User: The target is an ACT domain-containing protein from Treponema, and the binder is a nanobody. These are the sequences, each numbered sequentially along its own chain.
Target: MTIKQISIFIENRKNALSELTNVLAEHKINIRTLSIADTSDFGIARIIVDNPEQVQAALERSAYIVKVTPVIAVEIPDEAGSLNRILKILADNNRNVEYMYGFTGHKSGTAYMIIRCTDVAETERILDANGIRMASQDELLKC
Starting nanobody: QVQLQESGGGLVQAGGSLRLSCAASGNLSSIFSVGWYRQAPGKEREFVAAINTGGITSYADSVKGRFTISRDNAKNTVYLQMNSLKPEDTAVYYCASEGSSYWGQGTQVTVSS

Co-folded model of the target and the binder:
């Protein structure tokens, strides 16, 4: 099940992230995971939220530039080598992983990995065929 | 504190073009992102387009392919080129920087059929 990630372009400046999170808090937006990527010119905040379309509109009203990106959320079983097995499946099937980031579900303790690749639908089929569990947006928001 | 001033609105026939200007009172390069917004009578203010210092742009679906936002730091101005205008584009247009709570008077765009 494809997850909608919100990518937000922010200034490489002191307090830029806190200003963003203030806007999110004002709209009572619940963030399940956050990843920051840097370039020489700006930062990119990547978040998973409820109602991505509503969040995009709210951020745009505050002049943030926002992109919605399809990503895959995989569950990482609690056993040694689980992540390596998933990465090997992706590599053996010539999936180009552009980036990934993880988090642990607060209540469940379950580890998840958010994965961005260029052919999301085919990658989902490959992972499903190999018995890899993928989380829906609702499942991430409840963990 | 850098202030932004809108100009360039007017009356235009459907299918016509206008270019709006968002002039900064100081150094535009110090403002990371500038957005254009519009508000029609009886409606909420809506996002139109935005551009940042890295040249990344975003457009509302209703204006994609018709409007182009650009940034000229040497002239301290952000432009909104509006082509193929429709009556539903009629609104007061505002520009604002990222995170600003200040809204100027805007510039009126009226598209007649």
What does the site look like?

Advisor: ACT domains are small folds, often found in proteins regulated by amino acids. The modelled site combines target strand residues F9 and I10, helix residues E60, R61 and S62, and loop residues E11, D41, F42, A63, Y64 and I65. It is a largely greasy surface with acidic residues at its edges. On the nanobody, F32 packs on target F9, I10, E11 and F42, while A50 and N52 pack on I65 and I56 on F9 and F42. The S33 side chain H-bonds to the backbone of A63, and E98 packs on A63 and Y64. From the framework, Y37 H-bonds to the backbone of E60 and A63, and F47 packs on E60. Everything here, structures and outcomes alike, is computed; nothing has been measured.

User: The first step changes CDR1 and CDR2 together: S33L/G35D/A50R/N52P. What happens?

Advisor: A large predicted loss, so the reference stays as it is. S33 gives up a polar side chain that H-bonds to the A63 backbone, and A50 and N52 give up side chains that pack on I65. The model finds no trustworthy placement for the variant, so its new contacts can't be read. One likely problem is R50, which would bring a charge to greasy I65, but the four mutations can't be separated.

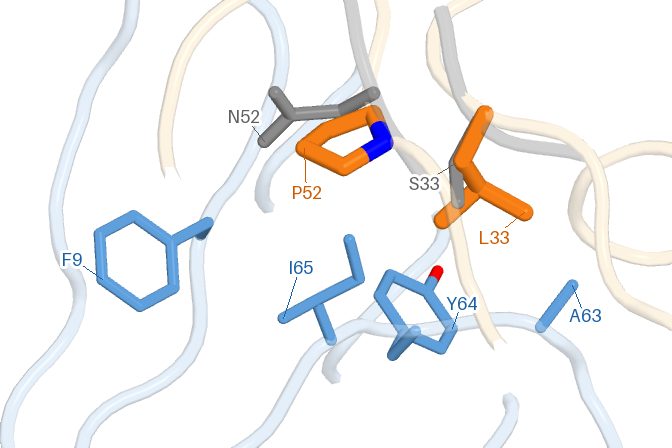
S33L and N52P laid onto the earlier design's pose, with the old side chains gray, the new ones orange, and target residues F9, A63, Y64 and I65 blue. The close-ups each come from a single predicted structure, whose polar contacts are dashed; the text goes by what most predictions agree on, which may be fewer bonds.

User: Now a single CDR1 mutation, S33T. It adds just one methyl group. Does that matter?

Advisor: Computed binding goes up, and S33T is carried forward. The side chain's H-bond to the A63 backbone disappears. In its place, T33 H-bonds to target E11 through both its backbone and its side chain, and packs on I65. Nearby, T53 also gains H-bonds to E11, while F32 shifts from F9, I10 and F42 towards R13. The extra methyl probably suits I65, while the hydroxyl can still serve a polar partner.

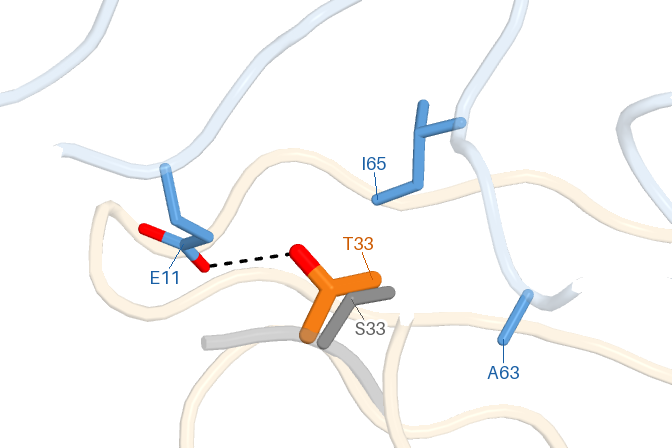
S33T beside target residues E11, A63 and I65.

User: From that reference, the next step is F32S/A50V/T53N/E98R, spread over all three CDRs.

Advisor: It is predicted to destabilize the complex severely, and none of it is kept. In the reference, F32 packs on E11 and R13, A50 on I65, and T53 H-bonds to E11. E98 forms a salt bridge with R13 and also packs on E11 and Y64. The variant has no reliable pose to compare. E98R would put a positive charge where R13 already carries one, a plausible cause, though F32S also removes a large aromatic ring.

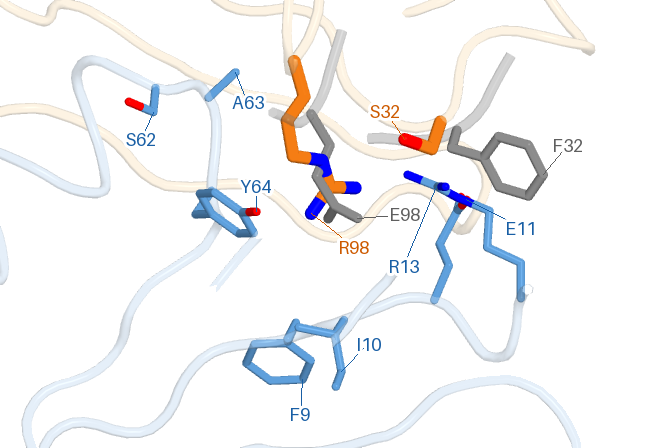
F32S and E98R near target residues F9, I10, E11, R13, S62, A63 and Y64.

User: What about CDR3 position 98 alone, with E98L? That discards the charge entirely.

Advisor: Computed binding is essentially unchanged, so the reference keeps E98. The salt bridge with R13 goes, and L98 packs on A63 and Y64 instead. F32 moves back onto I10 and F42, while T33 loses its H-bonds to E11. The likely reading is a trade: greasy contact makes up for the lost charge pairing.

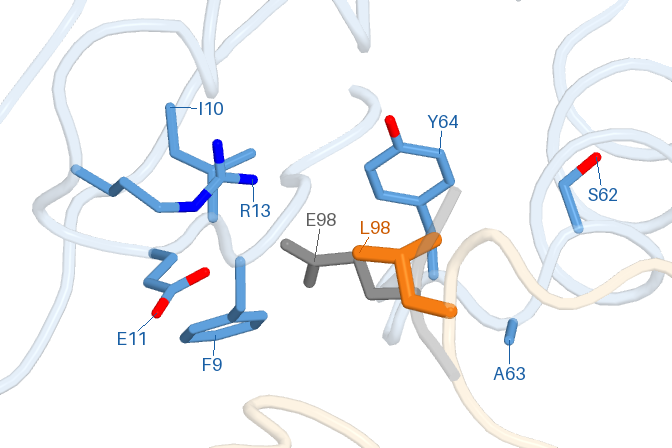
E98L near target residues F9, I10, E11, R13, S62, A63 and Y64.

User: Then E98Y, at the same position: an aromatic ring with a hydroxyl.

Advisor: This one brings a large predicted loss and is dropped. Y98 does find partners, H-bonding to E19 and Y64 and packing on Y64. But the salt bridge with R13 is gone, and T53 loses its backbone H-bond to E11 and its packing there. The missing salt bridge can't be the whole story, since E98L loses it too at no predicted cost. Tyrosine's bulk may be what disturbs the neighbouring contacts.

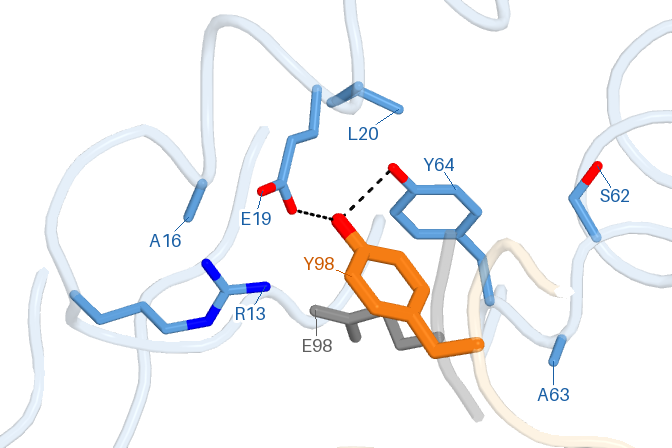
E98Y near target residues R13, A16, E19, L20, S62, A63 and Y64.

User: Back to CDR2, with A50S/N52S/T57N.

Advisor: The complex is predicted to be much weaker, and the reference stands. A50 and N52 both pack on I65, and T57 only grazes it. No dependable pose emerges for the variant. Making position 50 more polar beside I65 is a plausible fault, but the step doesn't isolate it.

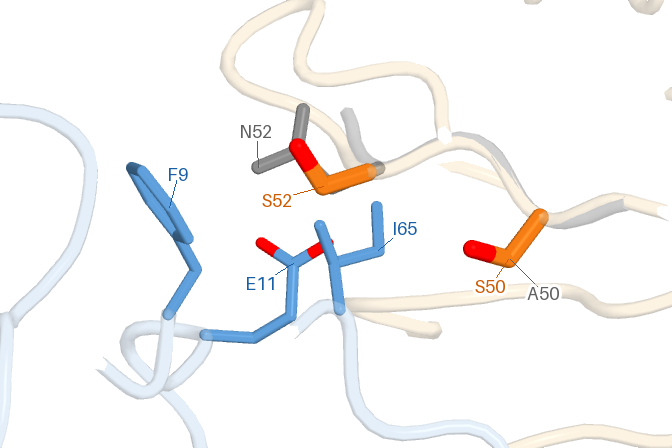
A50S and N52S laid onto the earlier design's pose, near target residues F9, E11 and I65.

User: And I56H/A96T/E98D/S100E, which touches CDR2 and CDR3?

Advisor: Again a large predicted loss, with nothing carried forward. I56 packs on F9 and F42, and E98 holds its salt bridge with R13. A96 makes only slight contact with A63, and S100 has no steady contact at all. The variant's pose is too uncertain to interpret. I56H swaps a greasy side chain for a polar one against two phenylalanines, which probably hurts, but any of the four could contribute.

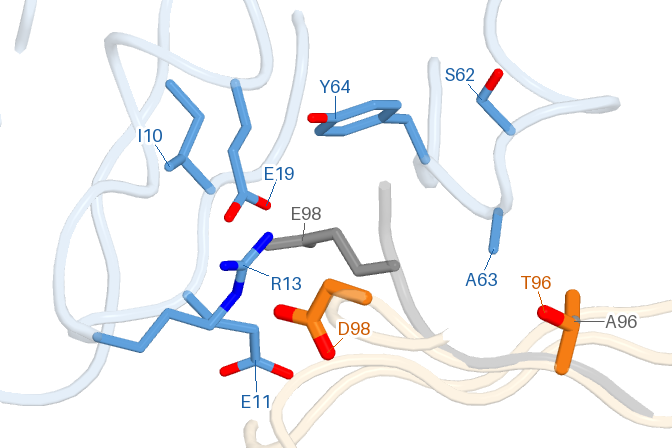
A96T and E98D laid onto the earlier design's pose, near target residues I10, E11, R13, E19, S62, A63 and Y64.

User: Next is A50L/G54A/I56V/S97G: three mutations in CDR2 and one in CDR3.

Advisor: A predicted gain, and all four join the reference. A50 packs only on I65, whereas L50 packs on E60, A63 and I65. A54 now packs on F42, where G54 has no steady contact. V56 keeps F9 but exchanges F42 for I65, and G97 still only skims A63. F32 returns to I10 and F42, T33 loses its H-bonds to E11, and E98 now sits near the like charge of E19. More greasy surface in CDR2 is the likely benefit, though no single mutation can claim it.

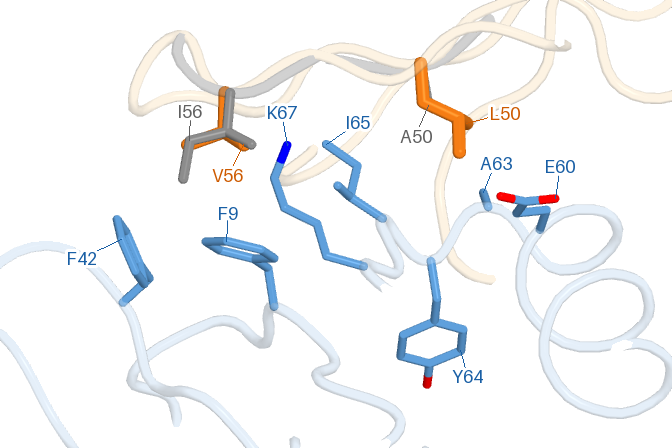
A50L and I56V near target residues F9, F42, E60, A63, Y64, I65 and K67.

User: From this new reference, F32I/G97Y/E98L. Is leucine still harmless at 98?

Advisor: The combination is predicted to destabilize the complex strongly, and it is rejected. F32 packs on I10, E11 and F42, G97 lightly touches A63, and E98 packs on Y64 while facing E19. None of the new contacts can be trusted. F32I loses an aromatic ring and G97Y adds a bulky one, so either could be at fault. The step doesn't show that L98 is harmful.

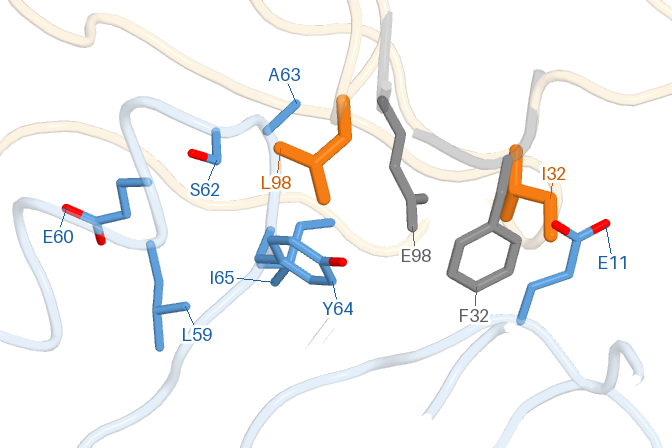
F32I and E98L laid onto the earlier design's pose, near target residues E11, L59, E60, S62, A63, Y64 and I65.

User: I51W/A54L/E98S, then: two larger side chains in CDR2 and a small polar one in CDR3.

Advisor: Computed binding goes down sharply, so the reference is unchanged. The added bulk buys little: W51 touches I65 as lightly as I51 does, and L54 packs on F42 just as A54 does. S98 merely brushes A63, where E98 packs on Y64, and F32 loses F42. Lost packing is a reasonable explanation, with the blame unassigned among the three.

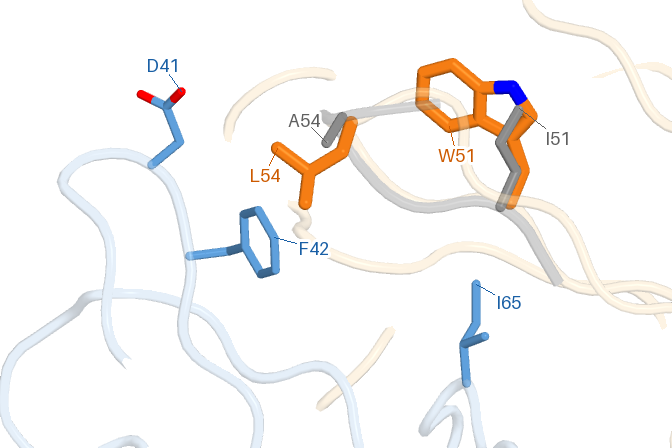
I51W and A54L near target residues D41, F42 and I65.

User: How about T57F/E98L/S100L, all towards greasier side chains?

Advisor: It is predicted to stabilize the complex, and all three are carried forward. L98 packs on A63 and Y64, and the like charge facing E19 is gone, which is the most readable reason for the gain. F57 only grazes I65, and L100 has no steady target contact, so the contacts show no direct role for either. There are small costs too: L50 no longer packs on E60, nor V56 on I65.

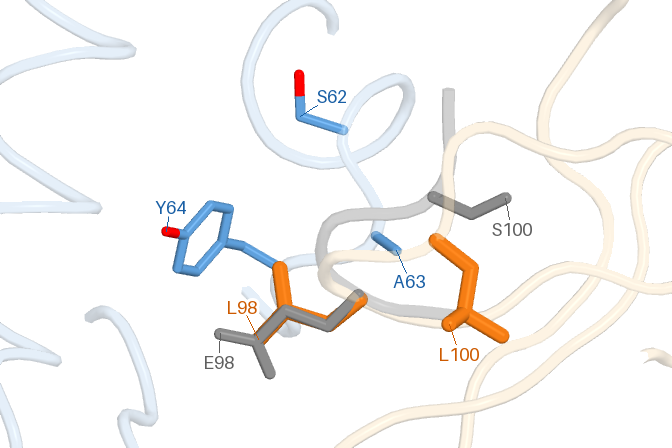
E98L and S100L near target residues S62, A63 and Y64.

User: Now F32N alone, in CDR1.

Advisor: A large predicted loss, and F32 stays. It packs on I10, E11 and F42, and the asparagine variant has no credible pose. With only one mutation, the result is clean: this position needs F32 far more than N32. Losing a big aromatic side chain for a small polar one beside I10 and F42 probably explains it.

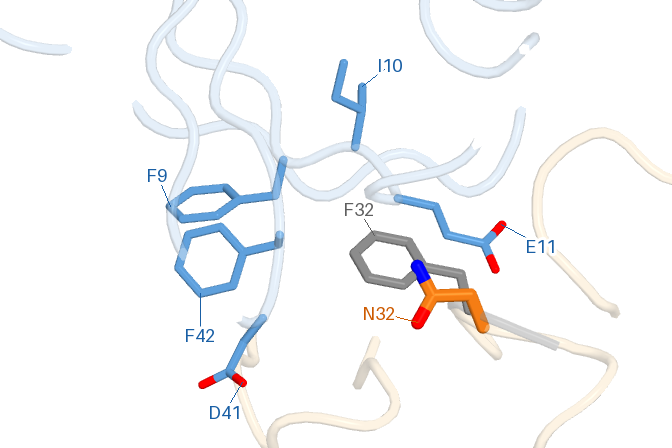
F32N laid onto the earlier design's pose, near target residues F9, I10, E11, D41 and F42.

User: S58G is also a single mutation, at a CDR2 residue near the edge. Is it a safe one?

Advisor: No, computed binding falls heavily, and S58 is retained. Yet S58 makes only faint contact with I65, and the variant's pose is unreliable. The contacts don't explain a loss of this size.

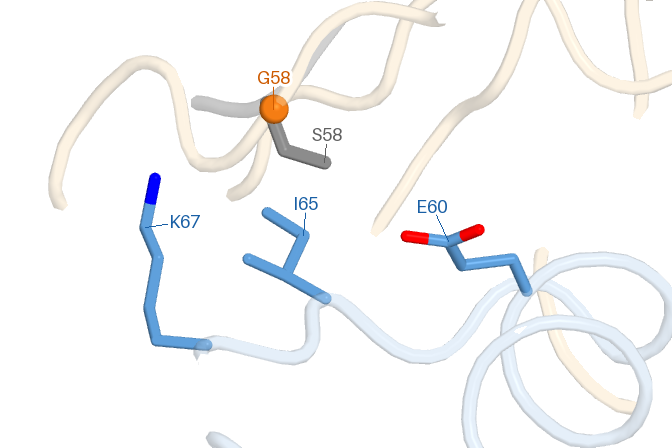
S58G laid onto the earlier design's pose, near target residues E60, I65 and K67.

User: And F32M/T33D/L50I, which alters three contact residues at once?

Advisor: The predicted loss is large, and the reference holds. The nanobody also settles in a different pose. M32 packs only on E11, without I10 or F42. D33 skims F9 and I65, where T33 packs on I65. I50 packs on F9 and I65 but not A63. A charged D33 beside greasy residues is a likely weakness, but the three changes remain tangled.

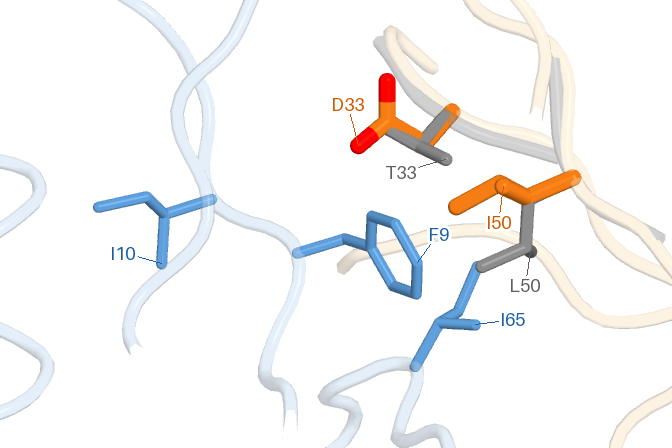
T33D and L50I near target residues F9, I10 and I65, with the old binder laid onto the new pose.

User: F32K/N52S/V56A/S58N?

Advisor: A predicted loss, though not among the largest, and the reference is kept. The pose shifts here as well. K32 scarcely touches E11, and A56 holds F42 but not F9. There are new polar contacts: S52 H-bonds to D41, and N58 H-bonds to K67 and packs on F9. They apparently don't make up for the greasy packing that is lost.

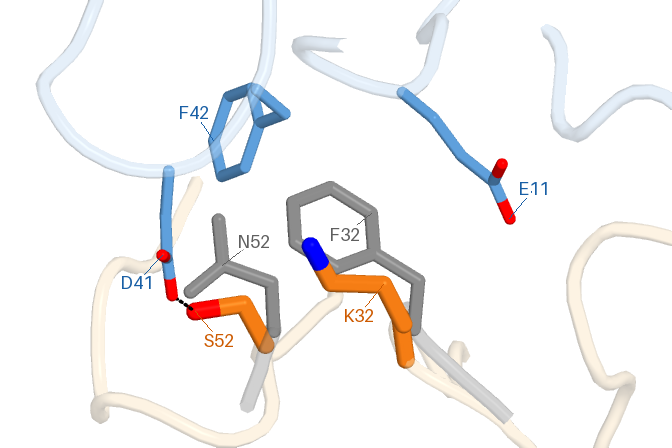
F32K and N52S near target residues E11, D41 and F42, with the old binder laid onto the new pose.

User: Which design comes out on top, then?

Advisor: The reference from T57F/E98L/S100L is the overall best, with a large predicted gain over the start and a confidently modelled interface. It differs from the start by S33T, A50L, G54A, I56V, T57F, S97G, E98L and S100L.
Final nanobody: QVQLQESGGGLVQAGGSLRLSCAASGNLSSIFTVGWYRQAPGKEREFVALINTAGVFSYADSVKGRFTISRDNAKNTVYLQMNSLKPEDTAVYYCAGLGLSYWGQGTQVTVSS

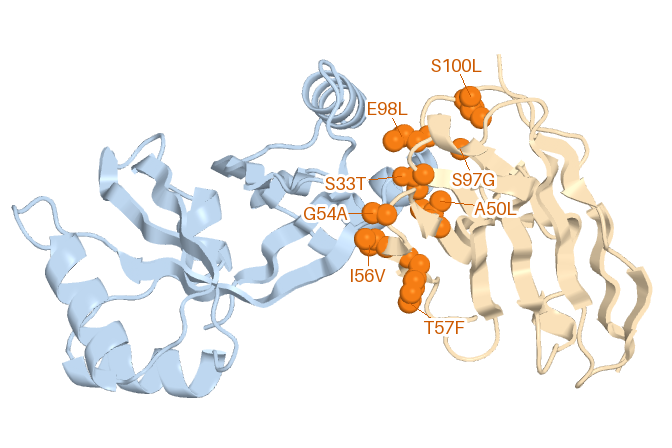
The whole final complex, with the target pale blue, the nanobody pale orange, and the side chains that differ from the start as orange spheres.

User: What does this target want from a binder?

Advisor: The predictions favor a greasy, well-fitted surface. Position 32 is the clearest case: keep phenylalanine for I10 and F42. N32 fails alone, and S, I, M and K all sit in losing combinations. At 33, threonine is a gain by itself and packs on I65 in the final design; leucine and aspartate appear only in losing groups.

In CDR2, the best design has L50 on A63 and I65, N52 on I65, A54 on F42, and V56 on F9 and F42. Medium-sized greasy side chains seem to suit 50 and 56, but those changes were never tested singly. Polar or charged replacements there, such as R50, S50 and H56, occur only in losing groups. Extra size is no guarantee, as the L54 combination shows. S58 is best left alone, for reasons the contacts don't reveal.

At 98, leucine packs on A63 and Y64 and avoids the acidic E19. It is neutral alone in an earlier reference and part of a later gain, whereas tyrosine is a clear predicted loss. Framework Y37 and F47 keep their contacts around E60, R61 and A63 throughout the comparison of start and final designs. They are never varied, so keeping them is prudent rather than proven.